User: My target is a HIRAN domain-containing protein from Bacillota: MMKKVFITLTGTKYYFGDDFMEKGMKIRLEKEPDNEYDKEAIKVIYEGLGKVGYVANSSYTVIGEAMSAGRLYDKIGDIAYAKVVLVTQRGTICKKSLKNEAEKKPEEKNKDNI

The starting binder is this nanobody: EVKLVESGGGLVQPGGSLRLSCAASGFTFSGFVMGWYRQTPGKQRDLVADIISDGNAYYGDSVKGRFTISRDNTKNTVYLQMNSLKPEDTAVYYCAAALIYRGYPEYWGQGTQVTVSS

Predicted structure:
């Protein structure tokens, strides 16, 4: 069974801005384990452009009830995908389908049966 | 202990130039967005410019084309070159450090006064 969660794409002003983003666009989430200051950092990639921002990881950057990068981190693999839902002045809301249980991570079978 | 120490402020005539520097210590400099904020009495601190470790920068509308932010990751220093200064640029300028995904500065300097006198 799949559930949907919301996440916030933030920091776009340092890359390509948010004018190119439209509802339904597919974005790639990539864990950034070499990030010295936040081991939960998840960068966001858009095909053809490269890095376009990060998944928000604070109460100041997360919009509404969206899931922070820290809450998402252990629920996805090193590479995952989400879709743009709504572009706002505070950030871009995206949705991610998550597997509830029974689904295991690609390489880590012994803890995926939670 | 984290420290951000600004320098380079002072009195300058309209149309003049100043270069601000901020020396950082106590954290891994390359992991932070470094920025300059300014404040006039009775007002909130406003973002002037900031810059990520890759060199990509953002500027407030009132300073675009006149100010240039840069950083030297080997010296843990961020700079603000201020050209074509106007009386409305008069403020206390603060160095700040932030993480992109957290959206607000974690650390602040003590500030340096810039005065543009007509």
């Amino acid at each position: 069974m799949m559930k949907k969660v919301f996440i916030t794409l933030t920091g776009t002003k340092y890359y390509f801005g948010d004018d190119f983003m439209e509802k339904g666009m597919k974005i790639r989430l990539e864990k950034e384990p070499d990030n010295e200051y936040d081991k939960e950092a998840i960068k966001v990639i858009y095909e053809g452009l490269g890095k376009v921002g990060y998944v928000a990881n604070s109460s100041y950057t997360v919009i509404g009830e969206a899931m922070s990068a820290g809450r998402l981190y252990d629920k996805i693999g090193d590479i995952a995908y989400a879709k743009v839902v709504l572009v706002t002045q505070r950030g871009t809301i995206c949705k991610k389908s998550l597997k509830n249980e029974a689904e295991k991570k690609p390489e880590e079978k012994n803890k995926d049966n939670i | 202990e984290v420290k951000l120490v600004e320098s380079g402020g002072g009195l300058v005539q309209p149309g003049g130039s100043l270069r601000l520097s901020c020396a950082a210590s106590g954290f891994t400099f390359s992991g932070f967005v470094m920025g300059w904020y300014r404040q006039t009495p009775g007002k909130q601190r406003d973002l002037v410019a900031d810059i990520i470790s890759d060199g990509n920068a953002y500027y407030g509308d009132s300073v675009k084309g006149r100010f240039t932010i840069s950083r030297d990751n080997t010296k843990n220093t961020v700079y603000l070159q201020m050209n074509s200064l106007k009386p409305e640029d008069t403020a206390v300028y603060y160095c700040a450090a932030a993480l992109i995904y957290r959206g607000y500065p974690e650390y602040w300097g003590q500030g340096t006064q810039v005065t543009v006198s007509s």

How does it sit on the target?

Expert: Numbering each chain sequentially, the binder's CDR1 loop meets target Glu36 and Tyr37, while CDR2 gathers around target Tyr14. CDR3 reaches across target Asp38, Tyr54, Asn57 and Tyr60. All structures and effects here come from computation, not experiment.

User: Choose one label for T28I: beneficial, detrimental or neutral.

Expert: Detrimental, as predicted against the starting design. In CDR1, Thr28 hydrogen-bonds to target Glu36 and Tyr37. Isoleucine has no hydroxyl, which may be why the variant has no reliable pose.

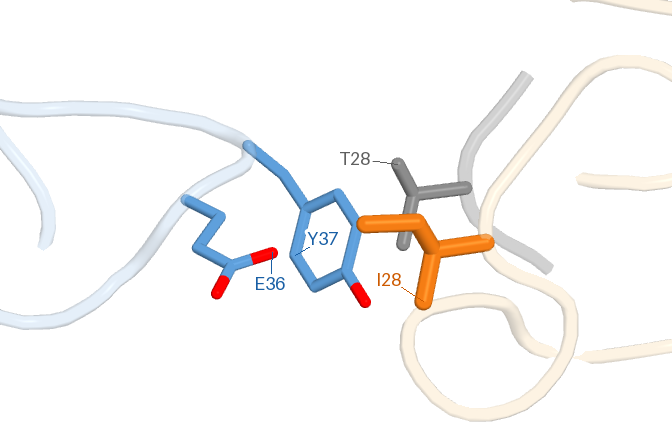
T28I beside target Glu36 and Tyr37, with the old side chain gray, the new one orange and target residues blue. Here and below, any dashes link polar atoms that lie close in one sampled model; a bond that most other predictions lack is treated as absent in the text.

User: Does R102G with P105K make the binder stick better?

Expert: No, predicted binding is worse. In CDR3, Arg102 forms a salt bridge with target Asp38 and rests against Ser58, while Pro105 makes no lasting contact. Losing arginine could explain the uncertain pose, but this pair cannot separate the substitutions.

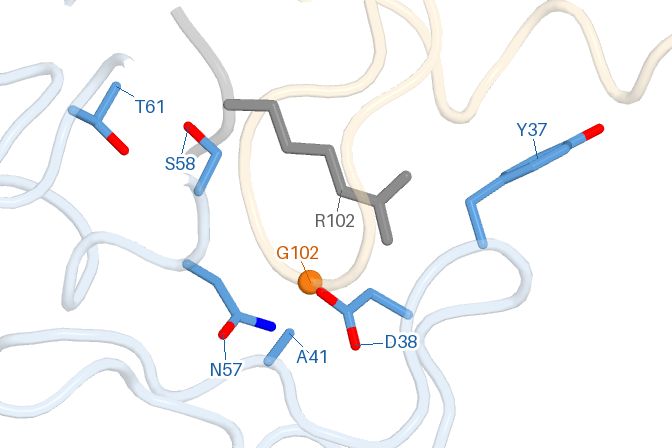
R102G overlaid on the earlier pose, near target Asp38 and Ser58.

User: How is binding affected by Y58L?

Expert: Positively, in the prediction, so this becomes the running best. Tyr58 in CDR2 lies against target Lys13, whereas leucine touches both Lys13 and Tyr14. The smaller, branched side chain may fit this spot more closely.

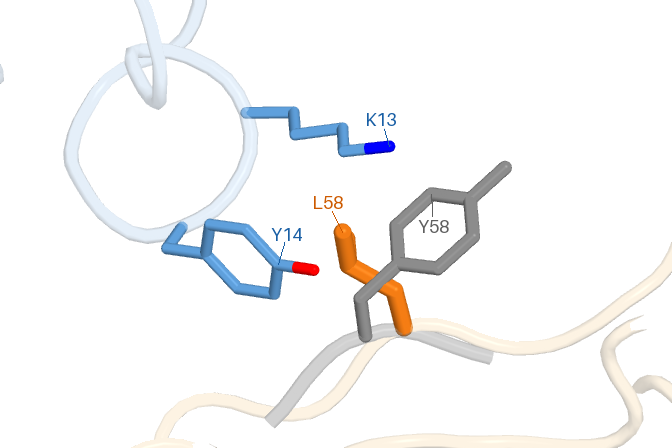
Y58L beside target Lys13 and Tyr14.

User: True or false: the variant with F27V and G103Y binds less tightly than the running best.

Expert: True, it is predicted to bind far less tightly. Binder Phe27 grazes target Tyr37, and binder Gly103 grazes target Tyr60 and Thr61. The variant cannot be placed reliably, perhaps because CDR1 loses a ring or CDR3 must accommodate one.

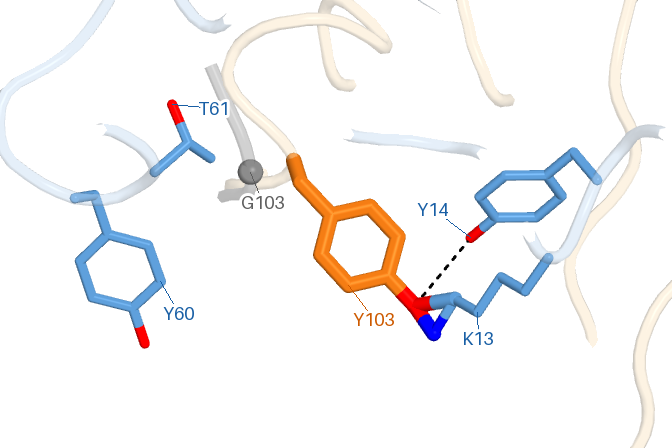
G103Y with target Lys13, Tyr14, Tyr60 and Thr61.

User: Rate Y101R with G103W as a modification.

Expert: Very harmful, the prediction suggests, leaving no dependable pose. Binder Tyr101 hydrogen-bonds to target Asn35 and nestles against Asp38, Ala41, Tyr54 and Asn57. Arginine may fit poorly despite the nearby acid, or tryptophan may crowd the loop.

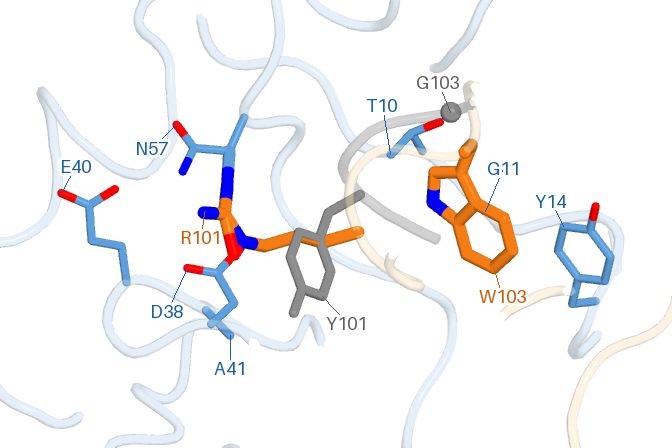
Y101R and G103W near target Tyr14, Asp38, Ala41 and Asn57.

User: Is the F32L variant stronger or weaker than the running best?

Expert: Weaker, as modelled. Leucine in CDR1 still touches target Tyr37, as phenylalanine does, but binder Thr28 stops packing against that ring. New contacts from binder Asn56 and Ile100 apparently fail to compensate.

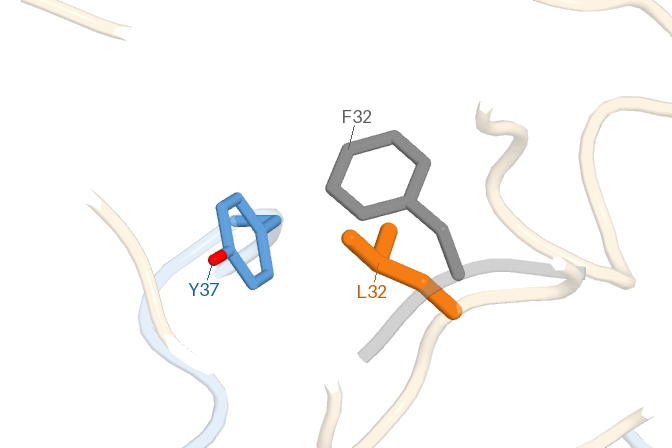
F32L beside target Tyr37.

User: Is T28Y with N56W beneficial, detrimental or neutral?

Expert: Strongly detrimental, by prediction. Binder Thr28 hydrogen-bonds to target Glu36 and Tyr37, and Asn56 in CDR2 to the backbone of target Tyr14. Bulky rings may disrupt either polar site, but the pose is too uncertain to tell which.

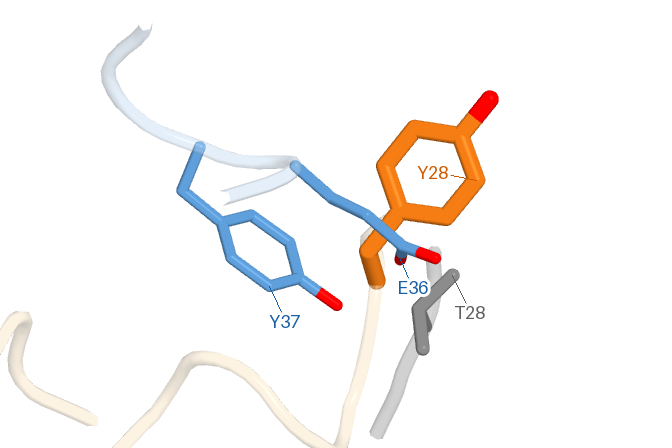
T28Y beside target Glu36 and Tyr37.

User: Does Y104G make the binder stick better?

Expert: No, it makes predicted binding much worse, and no convincing pose emerges. Tyr104 in CDR3 leans on target Tyr60, and glycine has no side chain to replace that aromatic surface.

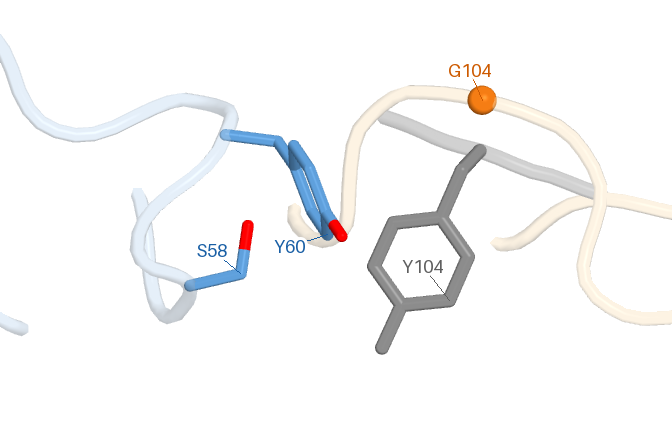
Y104G near target Ser58 and Tyr60.

User: How is binding affected by G103H?

Expert: Very negatively, in the model, with no trustworthy pose. Binder Gly103 only brushes target Tyr60 and Thr61, so its value may lie in taking little room or allowing a backbone bend that other residues resist.

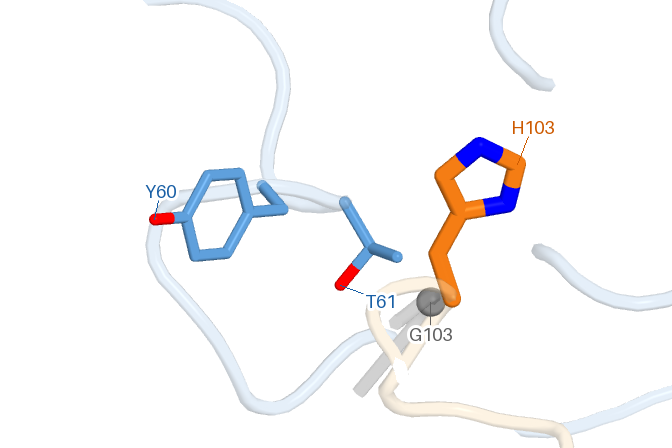
G103H beside target Tyr60 and Thr61.

User: True or false: the variant with R102G alone binds less tightly than the running best.

Expert: True, by a wide predicted margin. Binder Arg102 holds target Ser58 through packing and a backbone hydrogen bond. Glycine may loosen the loop, which would fit the variant's uncertain placement.

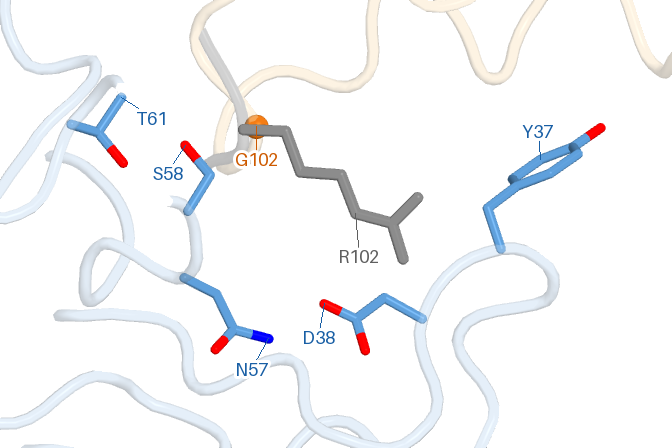
R102G near target Asp38, Asn57 and Ser58.

User: Rate L99I with Y101S.

Expert: Beneficial, the prediction suggests, and both join Y58L in the running best. In CDR3, Ile99 keeps leucine's contact with target Tyr37. Ser101 trades tyrosine's packing and its bond to target Asn35 for a hydrogen bond to Asp38, retaining backbone bonds to Asn57 and Thr61. A small hydroxyl plausibly suits that carboxylate, though either substitution could supply the gain.

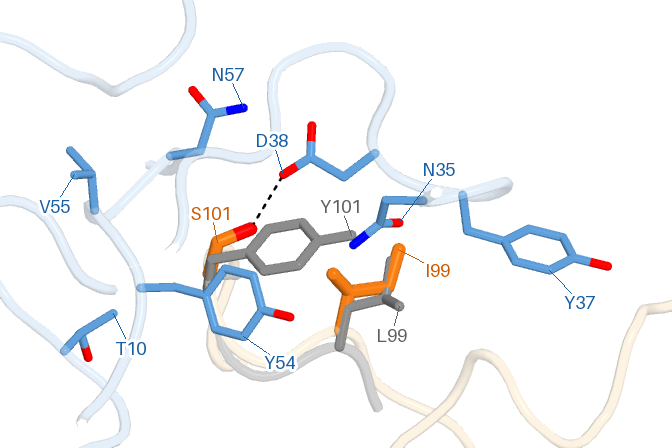
L99I and Y101S near target Asn35, Tyr37, Asp38 and Asn57.

User: Is the S101V variant stronger or weaker than the running best?

Expert: Far weaker, as computed, with no reliable pose. Valine cannot reproduce serine's hydrogen bond to target Asp38, and its branching may crowd the backbone pairing with target Asn57.

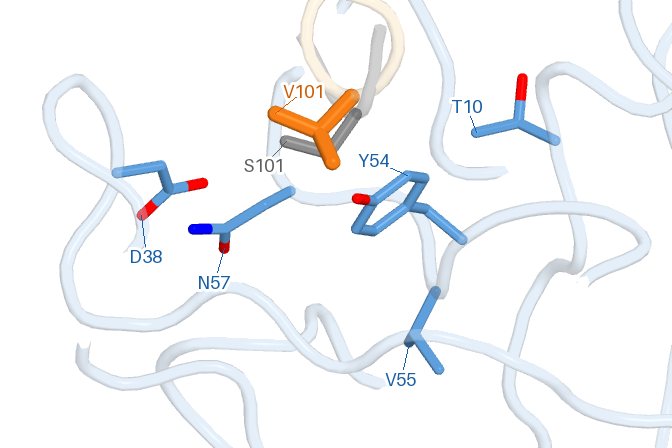
S101V near target Asp38, Tyr54 and Asn57.

User: Choose one label for F27Y: beneficial, detrimental or neutral.

Expert: Strongly beneficial in the prediction, so it enters the running best. Tyr27 in CDR1 keeps phenylalanine's packing against target Tyr37 and adds a backbone hydrogen bond to it. Binder Ser30 gains a backbone bond to target Asn35, and binder Asp54 now bonds to and rests against target Tyr15, which binder Ile100 leaves. These scattered changes suggest that the whole interface settles differently.

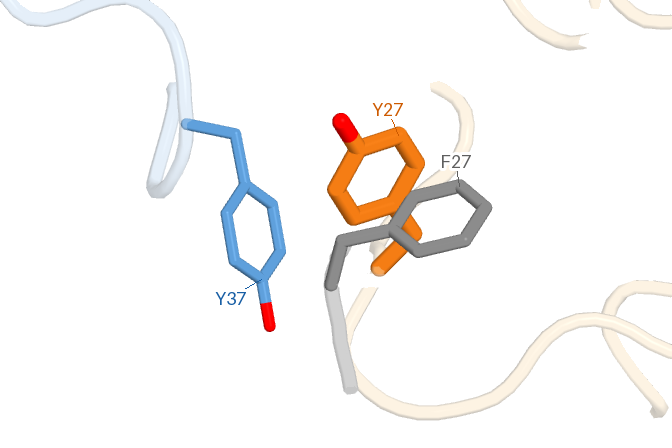
F27Y beside target Tyr37, with the old binder overlaid on the new pose.

User: Does G55W with Y104L make the binder stick better?

Expert: No, expected binding is much worse. Trp55 in CDR2, like glycine, hardly reaches the target, and binder Leu104 still touches target Tyr60. However, binder Ser30 loses target Asn35 and binder Asp54 loses target Tyr15. Regaining the salt bridge from binder Arg102 to target Asp38 seems insufficient, and neither substitution can be singled out.

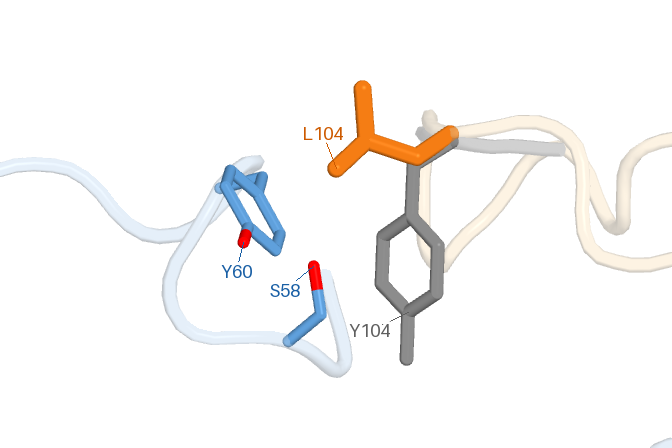
Y104L near target Ser58 and Tyr60.

User: How is binding affected by S101F?

Expert: Very negatively, as modelled. Phenylalanine keeps the backbone bonds and presses against target Asp38, Ala41, Tyr54 and Asn57, but cannot hydrogen-bond to the carboxylate. Binder Ser30 and Asp54 also lose their bonds to target Asn35 and Tyr15. A hydroxyl, which serine and tyrosine share, seems more useful here than bulk.

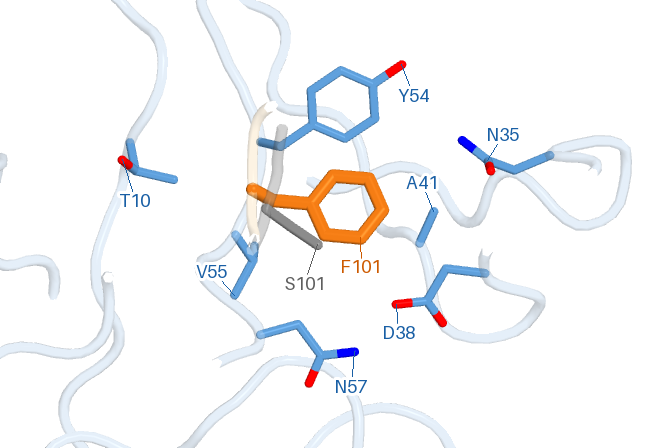
S101F among target Asp38, Ala41, Tyr54 and Asn57.

User: True or false: the D54M variant binds less tightly than the running best.

Expert: True, far less tightly by prediction. Asp54 in CDR2 hydrogen-bonds to target Tyr15 and forms a salt bridge with Lys51. Uncharged methionine finds no stable contact, suggesting that this site favors a carboxylate.

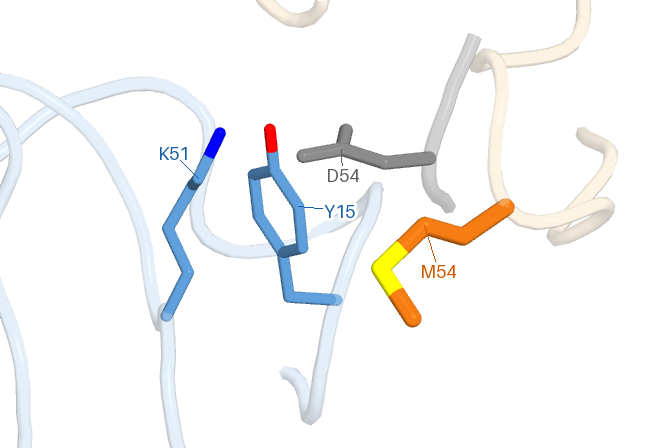
D54M near target Tyr15 and Lys51.

User: Rate S101Y with R102I.

Expert: Very harmful, the model suggests, and the pose is unresolved. Binder Ser101 bonds to target Asp38, and binder Arg102 lies against target Ser58. Earlier designs accommodate Tyr101, so suspicion falls partly on the branched isoleucine, but both may contribute.

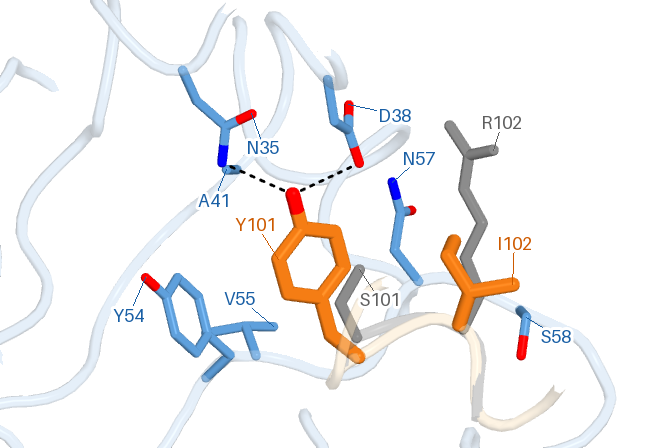
S101Y and R102I near target Asp38, Tyr54, Asn57 and Ser58.

User: Does R102G make the current running best stronger or weaker?

Expert: Much weaker, as predicted. Glycine keeps the backbone bond to target Ser58 but loses arginine's packing there, and binder Asp54 no longer rests against target Tyr15. These modest changes do not fully explain so large a drop.

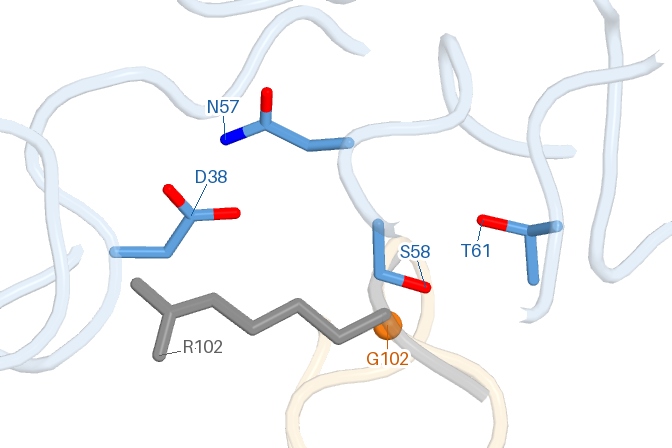
R102G with target Asp38, Asn57, Ser58 and Thr61.

User: Which design is best overall?

Expert: The one carrying F27Y, Y58L, L99I and Y101S, which has a confidently modelled interface and is predicted to bind far better than the start: EVKLVESGGGLVQPGGSLRLSCAASGYTFSGFVMGWYRQTPGKQRDLVADIISDGNALYGDSVKGRFTISRDNTKNTVYLQMNSLKPEDTAVYYCAAAIISRGYPEYWGQGTQVTVSS

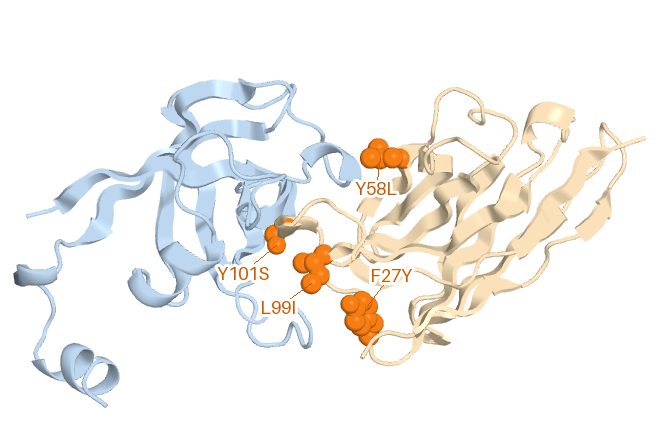
The final complex, with the target pale blue, the binder pale orange and the side chains changed from the start as orange spheres.

User: What does this target want from a binder?

Expert: The predictions favor close packing around its tyrosines, supported by well-placed polar groups. Near target Tyr37, they favor binder Tyr27, Thr28 and Phe32, with an aliphatic residue at 99. Around target Tyr14, binder Val33, Ile52, Leu58 and Ile100 supply nonpolar surface, while Asp50 and Asn56 supply hydrogen bonds. Binder position 54 calls for an acid facing target Tyr15 and Lys51.

In CDR3, they favor a small hydroxyl at 101 for target Asp38, arginine at 102 against target Ser58, glycine at 103, and tyrosine at 104 against target Tyr60. They disfavor purely hydrophobic side chains at binder positions 28, 54 and 101, bulk at 103, and trimming 102 or 104 to glycine.